The surface this nanobody covered lay mostly on two helical stretches and the neighbouring loops of its target, a restriction system protein Mrr-like N-terminal domain-containing protein. Charged and aliphatic side chains sat close together there. Nobody measured binding; the structures and outcomes alike were computed.

The target sequence: MADKYDLRDWLVEALRANGKSARIVDVCKYIWDKYEDELRASGNLFYTWQYDVRWAATELRKTGIMKAANMSPQGVWELI

The starting nanobody: QWQLVESGGGLVQAGGSLRLSCTASGFTFSLYGMGWYRQTAGNEREWVAFITDEGVTSYADSVKGRFTISRDNAKNTVYLQMNSLKPEDTAVYYCAAVQTNINVPGFRLRFYWGQGTPVTVSS

The two are predicted to dock like this:
Amino acid sequence: MADKYDLRDWLVEALRANGKSARIVDVCKYIWDKYEDELRASGNLFYTWQYDVRWAATELRKTGIMKAANMSPQGVWELI
Amino acid sequence: QWQLVESGGGLVQAGGSLRLSCTASGFTFSLYGMGWYRQTAGNEREWVAFITDEGVTSYADSVKGRFTISRDNAKNTVYLQMNSLKPEDTAVYYCAAVQTNINVPGFRLRFYWGQGTPVTVSS
């Protein structure tokens, strides 16, 4: 059982697996490929997780783990 | 075991100032990012300010220009200087510690919270 806070960790994992920089779609594919069963078992998160992963990116930017949006190409998320 | 202890809250008139302190123990303070969050009854905790282990600061739009976060690694303490206070700033303020170094073995994003210090700003 997962919630939106698990997406913060999964987002970091996805970016590390993609060399610290990835298109948002590739992040979402990584998370789905690895965590589909857990997402399906997580109630409303199954329907909202792609929206919530964008919330998770904002949280990571606030803590300085991810680059600010204006420091990355459009549609790309990057670790610092 | 880790501990975060906030202090400096209280009652203040609108337009006034307060300085919050949060003293940490039980972990290597210089390796952690530190933040201030606030909460009103019936609402989720709201991010206020954050300072990285390297000293980079960030602020919520509602407090930019009025609040300043700083840290003193020798004292294991993070501060929040709150100026030009408004009634809307009334909340319980929580200190948070966050391990943001993703290169440590076994990294997991984890927030460690203090018990909170109440701030009341009267009009």

Numbering runs sequentially along each chain, with no antibody scheme. On the target, one helical stretch carried Arg8, Asp9, Val12 and Arg16, the other carried Glu59, Leu60, Lys62 and Thr63, and loops supplied Gly64, Ile65 and Leu79. All mutations were in the binder. Each variant was built on the best design so far, the reference, and compared with it.

The first variant put asparagine in place of Ser58, a CDR2 residue hydrogen-bonded to the backbone of target Lys62. The predicted effect on affinity was beneficial, and this became the reference. Asn58 only grazed target Arg61 and Lys62, so the contacts did not explain the gain.

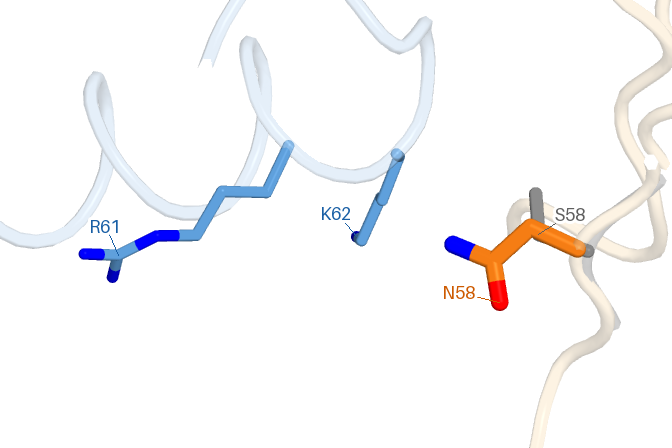
Asparagine (orange) in place of Ser58 (gray), with target Arg61 and Lys62 in blue. Only one of the repeated predictions is pictured each time, with dashes for its possible hydrogen bonds; the description keeps to bonds found in a majority of the models.

Next came glutamine in place of Phe50, whose CDR2 ring rested on target Lys62 and Thr63. Evaluated for its effect on predicted binding, the mutation was strongly unfavorable. The binder could no longer be placed reliably, suggesting that a flexible amide was a poor substitute for the ring's broad nonpolar face.

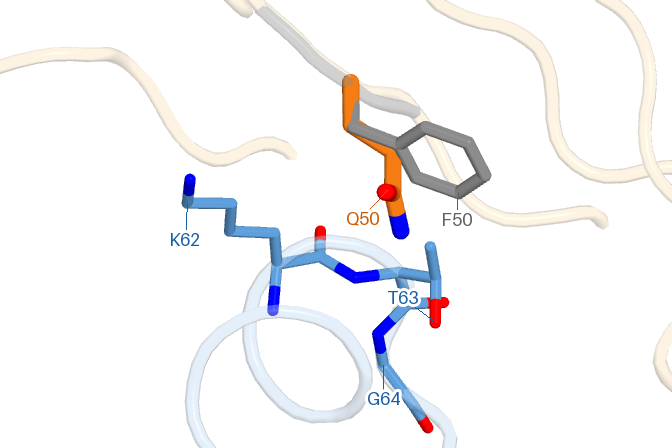
Glutamine in place of Phe50, overlaid on the reference pose beside target Lys62, Thr63 and Gly64.

Asparagine in place of Phe50 changed the same contact with target Lys62 and Thr63. Basically, it pushed predicted binding far downward. Again no dependable pose emerged, and the shorter amide probably left the same nonpolar surface uncovered.

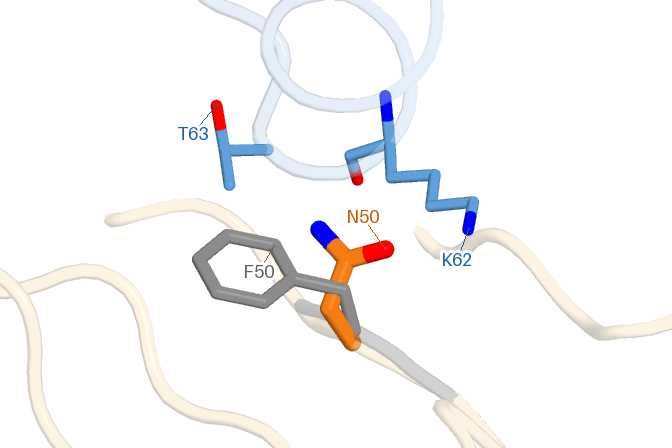
Asparagine in place of Phe50, overlaid on the reference pose beside target Lys62 and Thr63.

Tyrosine went in place of both Asn58, which brushed target Arg61 and Lys62, and CDR3's Arg108, which formed salt bridges with target Asp6 and Asp9. Computed affinity worsened sharply. The complex had no well-defined arrangement. Losing a positive charge beside two aspartates was a plausible cause, though either tyrosine could have contributed.

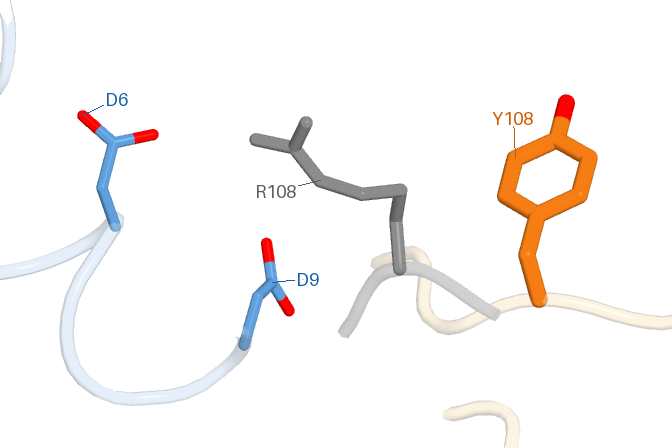
Tyrosine in place of Arg108, overlaid on the reference pose near target Asp6 and Asp9.

Lysine in place of the salt-bridging Arg108 was paired with threonine in place of Leu109, a CDR3 residue that leaned on target Arg8 and made a backbone hydrogen bond to Asp9. The pair was predicted to leave binding about unchanged and was not kept. Lys108 hardly reached target Asp9, but Thr109 hydrogen-bonded to target Arg8 and Asp9 and contacted Leu60, while binder Val98 and Phe111 settled against target Thr63. These gains may have offset the lost salt bridges.

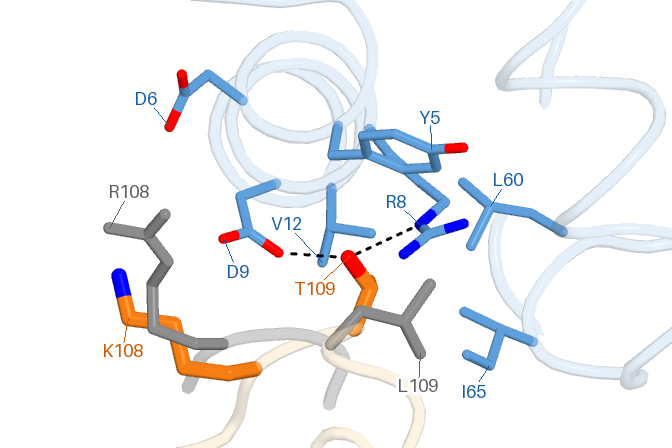
Lysine in place of Arg108 and threonine in place of Leu109, near target Asp6, Arg8, Asp9 and Leu60.

Also in CDR3, tryptophan in place of Phe107, which lay against target Val12, came with tyrosine in place of Phe111, which skimmed target Arg8 and Thr63. If tested, this variant would be expected to come out ahead, and it became the reference. Trp107 reached target Ile65 as well as Val12, while Tyr111 stayed peripheral. The larger indole may have covered more hydrophobic surface, but neither mutation was tried alone.

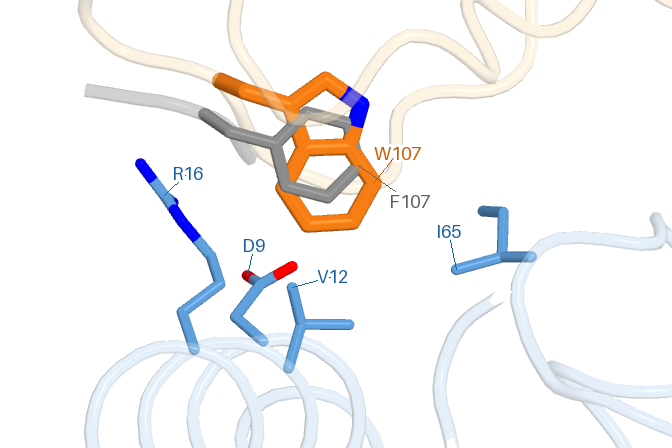
Tryptophan in place of Phe107, with target Asp9, Val12, Arg16 and Ile65.

Phenylalanine in place of Val56, a CDR2 residue without a lasting target contact, accompanied valine in place of Thr100, which sat in CDR3 against target Ile65. No real effect on affinity was expected, and the reference stood. Phe56 found no steady partner and Val100 kept the contact with target Ile65, suggesting that the threonine hydroxyl was dispensable.

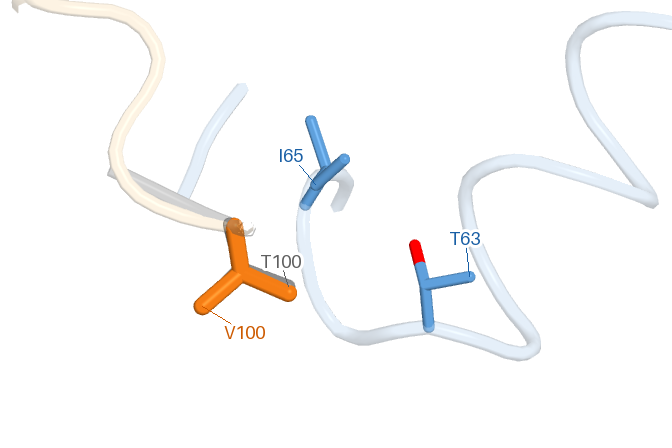
Valine in place of Thr100, with target Thr63 and Ile65.

Glutamate in place of Phe50, the ring on target Lys62 and Thr63, was combined with aspartate in place of Ile102, which nestled in CDR3 against target Val12, Arg16 and Leu79. The call on predicted binding was strongly unfavorable. No convincing pose remained. Carboxylates are costly to strip of water, which probably made them poor replacements at packing positions, though their separate effects were unresolved.

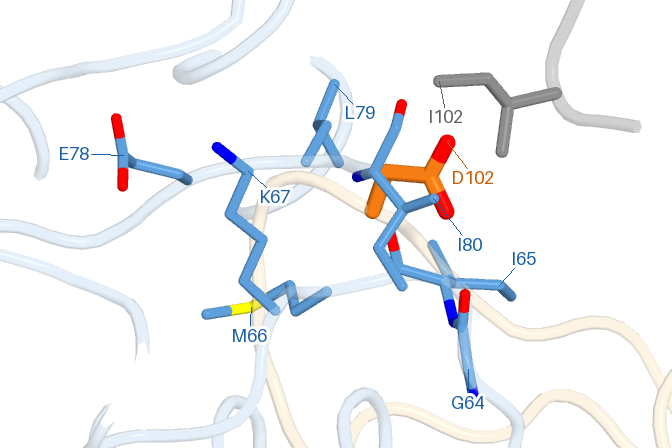
Aspartate in place of Ile102, overlaid on the reference pose, with target residues including Gly64, Ile65, Glu78 and Leu79.

Phenylalanine in place of Ile102 changed only the residue facing target Val12, Arg16 and Leu79. It pushed modelled binding steeply downward. The ring kept target Val12 and Arg16 but lost Leu79, and the binder shifted: its Phe50 slid from target Lys62 and Thr63 to Gly64, and its Thr100 left target Ile65. The ring was probably too bulky to fit without moving the rest of the interface.

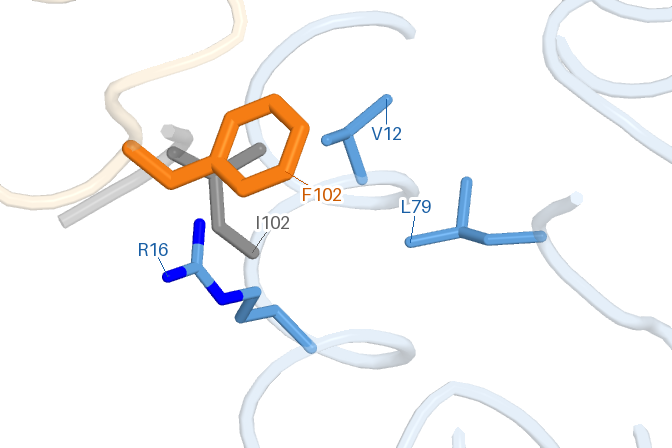
Phenylalanine in place of Ile102 near target Val12, Arg16 and Leu79, with the old binder overlaid on the new pose.

Then came phenylalanine in place of Leu109, the residue touching target Arg8 and bonded through its backbone to Asp9. Predicted affinity improved, and the mutation was carried forward. Phe109 kept both contacts and added target Glu59, Leu60, Thr63 and Ile65, while binder Tyr111 gained a hydrogen bond to target Glu59. A ring spanning both helical stretches apparently outweighed the accompanying loss of binder Arg108's salt bridges.

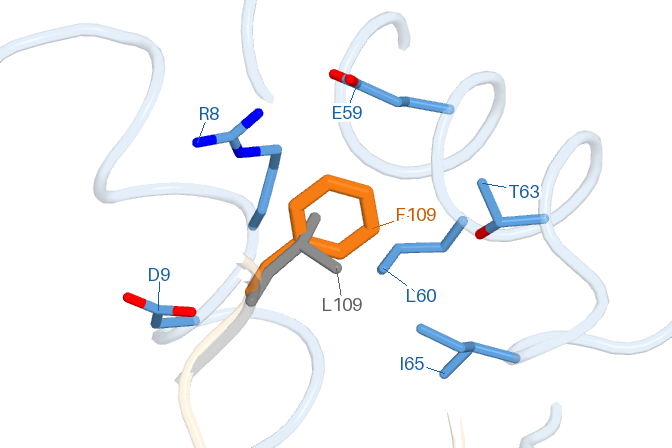
Phenylalanine in place of Leu109, with target Arg8, Asp9, Glu59, Leu60, Thr63 and Ile65.

Leucine went in place of both Ile102, on target Val12, Arg16 and Leu79, and Tyr111, now bonded to target Glu59. The combination was predicted to weaken binding greatly. Leu102 lay against target Ile65 and Leu79, away from Val12, and neither Leu111 nor binder Phe109 held target Glu59. Either change could have been responsible, and the return of binder Arg108's salt bridges did not compensate.

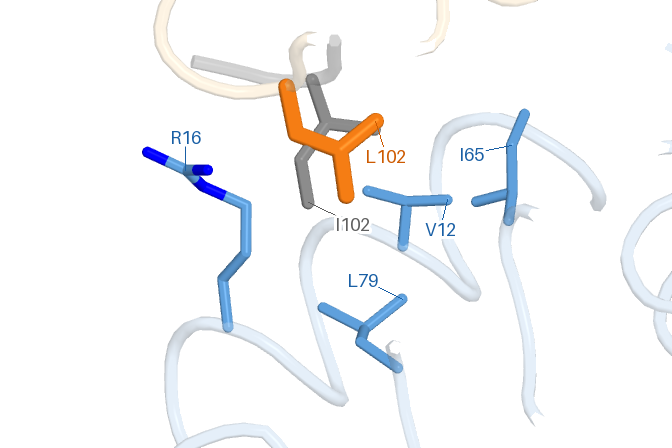
Leucine in place of Ile102, with target Val12, Arg16, Ile65 and Leu79.

Threonine in place of Ile102, at that same patch, was joined by leucine in place of Phe109, the ring between the target's helical stretches. In a binding test, this variant would be expected to fall behind the reference. Thr102 kept target Val12 and hydrogen-bonded to Arg16, but Leu109's packing shrank to target Arg8, and binder Tyr111 let go of target Glu59. Undoing the earlier gain at 109 probably accounted for at least part of the decline.

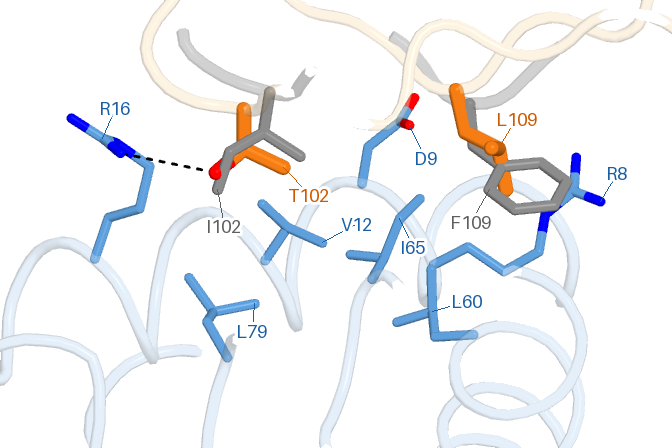
Threonine in place of Ile102 and leucine in place of Phe109, near target Arg8, Asp9, Val12 and Arg16.

Leucine in place of CDR2's Thr52, which grazed target Thr63 and Gly64, came with alanine in place of CDR3's Val98, which grazed target Thr63 and Ile65. The computed effect on affinity was severely detrimental. Leu52 pressed on target Gly64, Ala98 made no lasting contact, and binder Phe50 lost target Lys62. Added bulk at one position or lost support at the other may have disturbed that ring's seating.

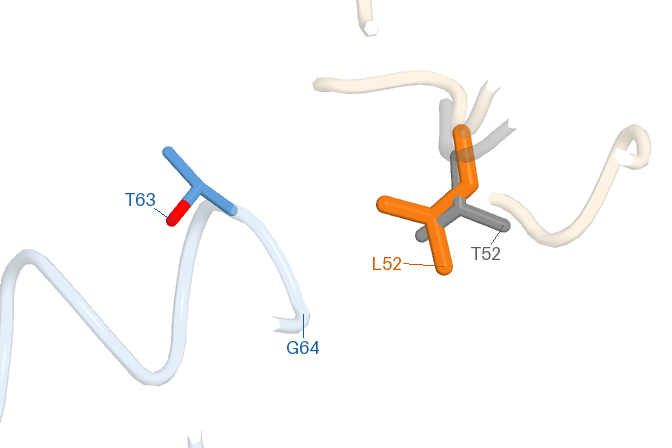
Leucine in place of Thr52, with target Thr63 and Gly64.

Aspartate in place of Asn58, lightly touching target Arg61 and Lys62, was evaluated with valine in place of Ile102, on target Val12, Arg16 and Leu79. The prediction for binding was favorable, and both entered the reference. Asp58 had no stable contact, while Val102 kept its packing against target Val12 and Arg16. The binder's framework Trp47 gained a hydrogen bond to the target's Lys62 backbone, and its Tyr111 met target Thr63. The binder may have seated more snugly, but neither mutation could be credited alone.

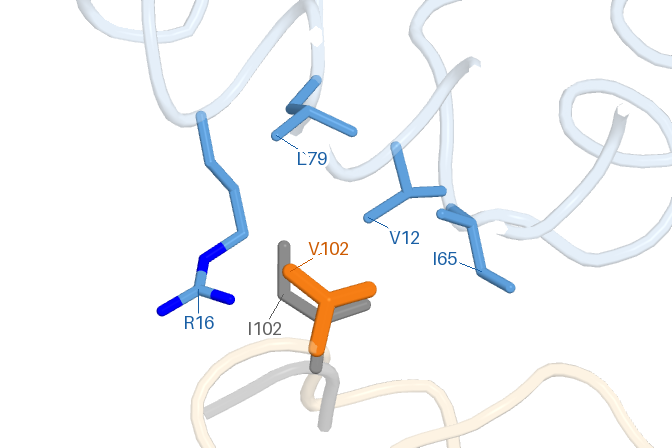
Valine in place of Ile102, with target Val12, Arg16, Ile65 and Leu79.

Isoleucine in place of Arg108 replaced a side chain that by now only brushed target Asp9. Basically, it sent predicted binding far downward. The pose became uncertain, which so slight a contact could not explain. A positive charge may have mattered at longer range, or the branched side chain may have distorted CDR3.

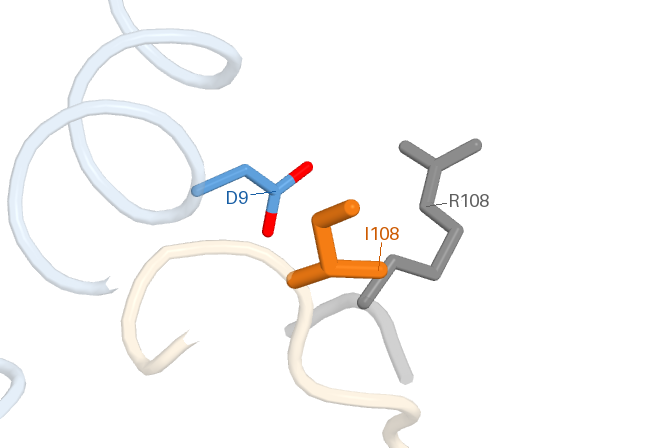
Isoleucine in place of Arg108, overlaid on the reference pose near target Asp9.

Leucine in place of Phe109 was then tried alone, replacing the ring that met target Arg8, Glu59, Leu60, Thr63 and Ile65. Modelled affinity worsened greatly. Of those partners, leucine kept only Arg8 and Ile65. The binder shifted, bringing its Tyr37 onto target Thr63 and pulling its Trp47 off target Lys62. The ring thus seemed to hold the wider interface in register.

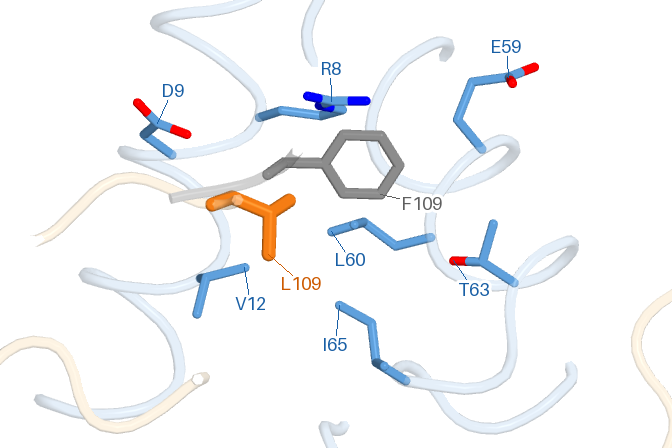
Leucine in place of Phe109, near target Arg8, Glu59, Leu60, Thr63 and Ile65.

Arginine in place of Phe50 revisited the contact with target Lys62 and Thr63. It was predicted to weaken binding. Arg50 lay along target Thr63 and Gly64 but lost Lys62. Its long chain perhaps preserved some packing that the amides could not, while its charge would have been unwelcome beside a lysine.

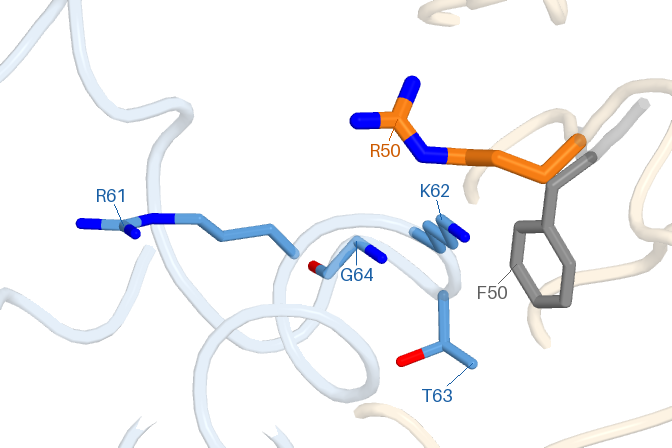
Arginine in place of Phe50, with target Arg61, Lys62, Thr63 and Gly64.

Proline in place of Phe109, the ring bridging the target's helices, was paired with phenylalanine in place of Tyr111, which engaged target Glu59 and Thr63. If tested, this variant would be expected to trail the reference badly. No reliable complex was obtained. Proline lacks both the aromatic ring and the backbone NH that probably bonded to target Asp9, and phenylalanine has no hydroxyl for target Glu59, so both could have contributed.

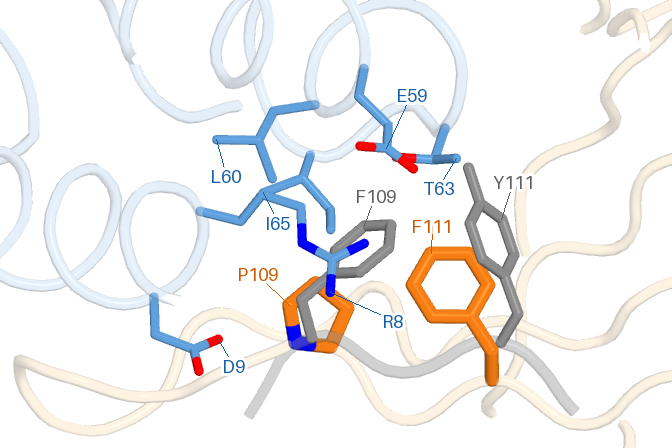
Proline in place of Phe109 and phenylalanine in place of Tyr111, overlaid on the reference pose near target Arg8, Asp9, Glu59 and Thr63.

Proline in place of Val102, which rested on target Val12 and Arg16, came with leucine in place of the bridging Phe109. The predicted effect on affinity was strongly detrimental. Pro102 met target Glu13 and Arg16, while Leu109 sat against target Arg8, Asp9, Val12 and Ile65. The binder shifted much as it had with Leu109 alone, so the missing ring may have been explanation enough.

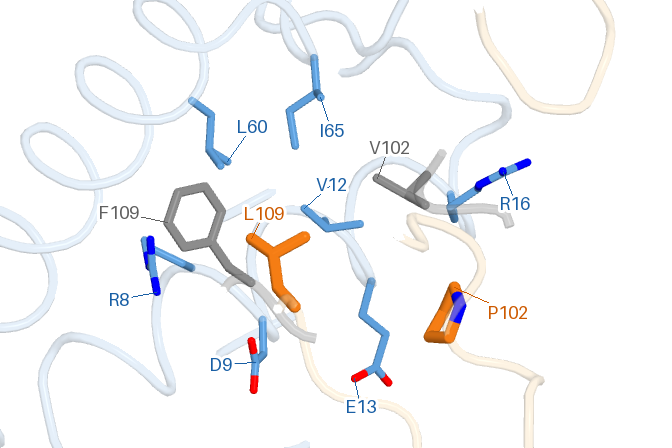
Proline in place of Val102 and leucine in place of Phe109, near target Arg8, Val12, Glu13, Arg16 and Ile65.

The best design overall carried Asp58, Val102, Trp107, Phe109 and Tyr111. It had a confidently modelled interface and was predicted to bind far better than the start.

Its sequence: QWQLVESGGGLVQAGGSLRLSCTASGFTFSLYGMGWYRQTAGNEREWVAFITDEGVTDYADSVKGRFTISRDNAKNTVYLQMNSLKPEDTAVYYCAAVQTNVNVPGWRFRYYWGQGTPVTVSS

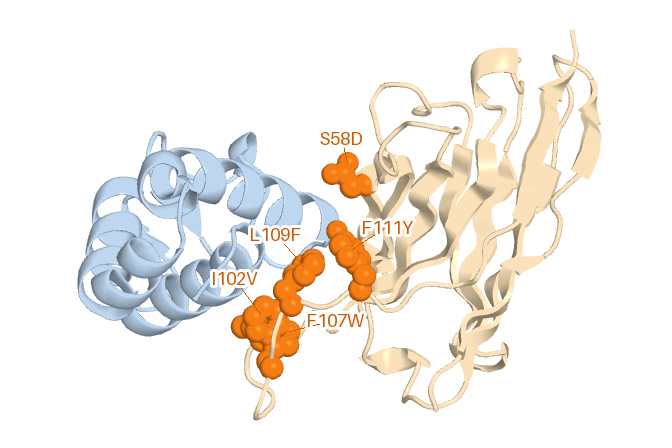
The final complex, with the target pale blue, the binder pale orange and the side chains that differ from the start as orange spheres.

For this target, the predictions favored aromatic rings at two anchor positions: binder Phe50 over target Lys62 and Thr63, and binder Phe109 between the helical stretches, its backbone bonded to target Asp9. At binder position 102 they favored a compact, branched hydrophobe, valine or isoleucine, against target Val12 and Arg16. Around these, the binder's Trp47, Thr100, Asn103, Trp107 and Tyr111 met the target's Lys62, Ile65, Arg16, Val12 and Glu59, respectively. Position 108 appeared to want a positive side chain, even without a steady salt bridge. The predictions argued against polar or charged residues at 50, an aromatic ring at 102, uncharged replacements at 108 and giving up the ring at 109. Changing the lightly touching positions 52 and 98 together was also costly, so a sparse contact was no assurance that a binder residue was free to vary.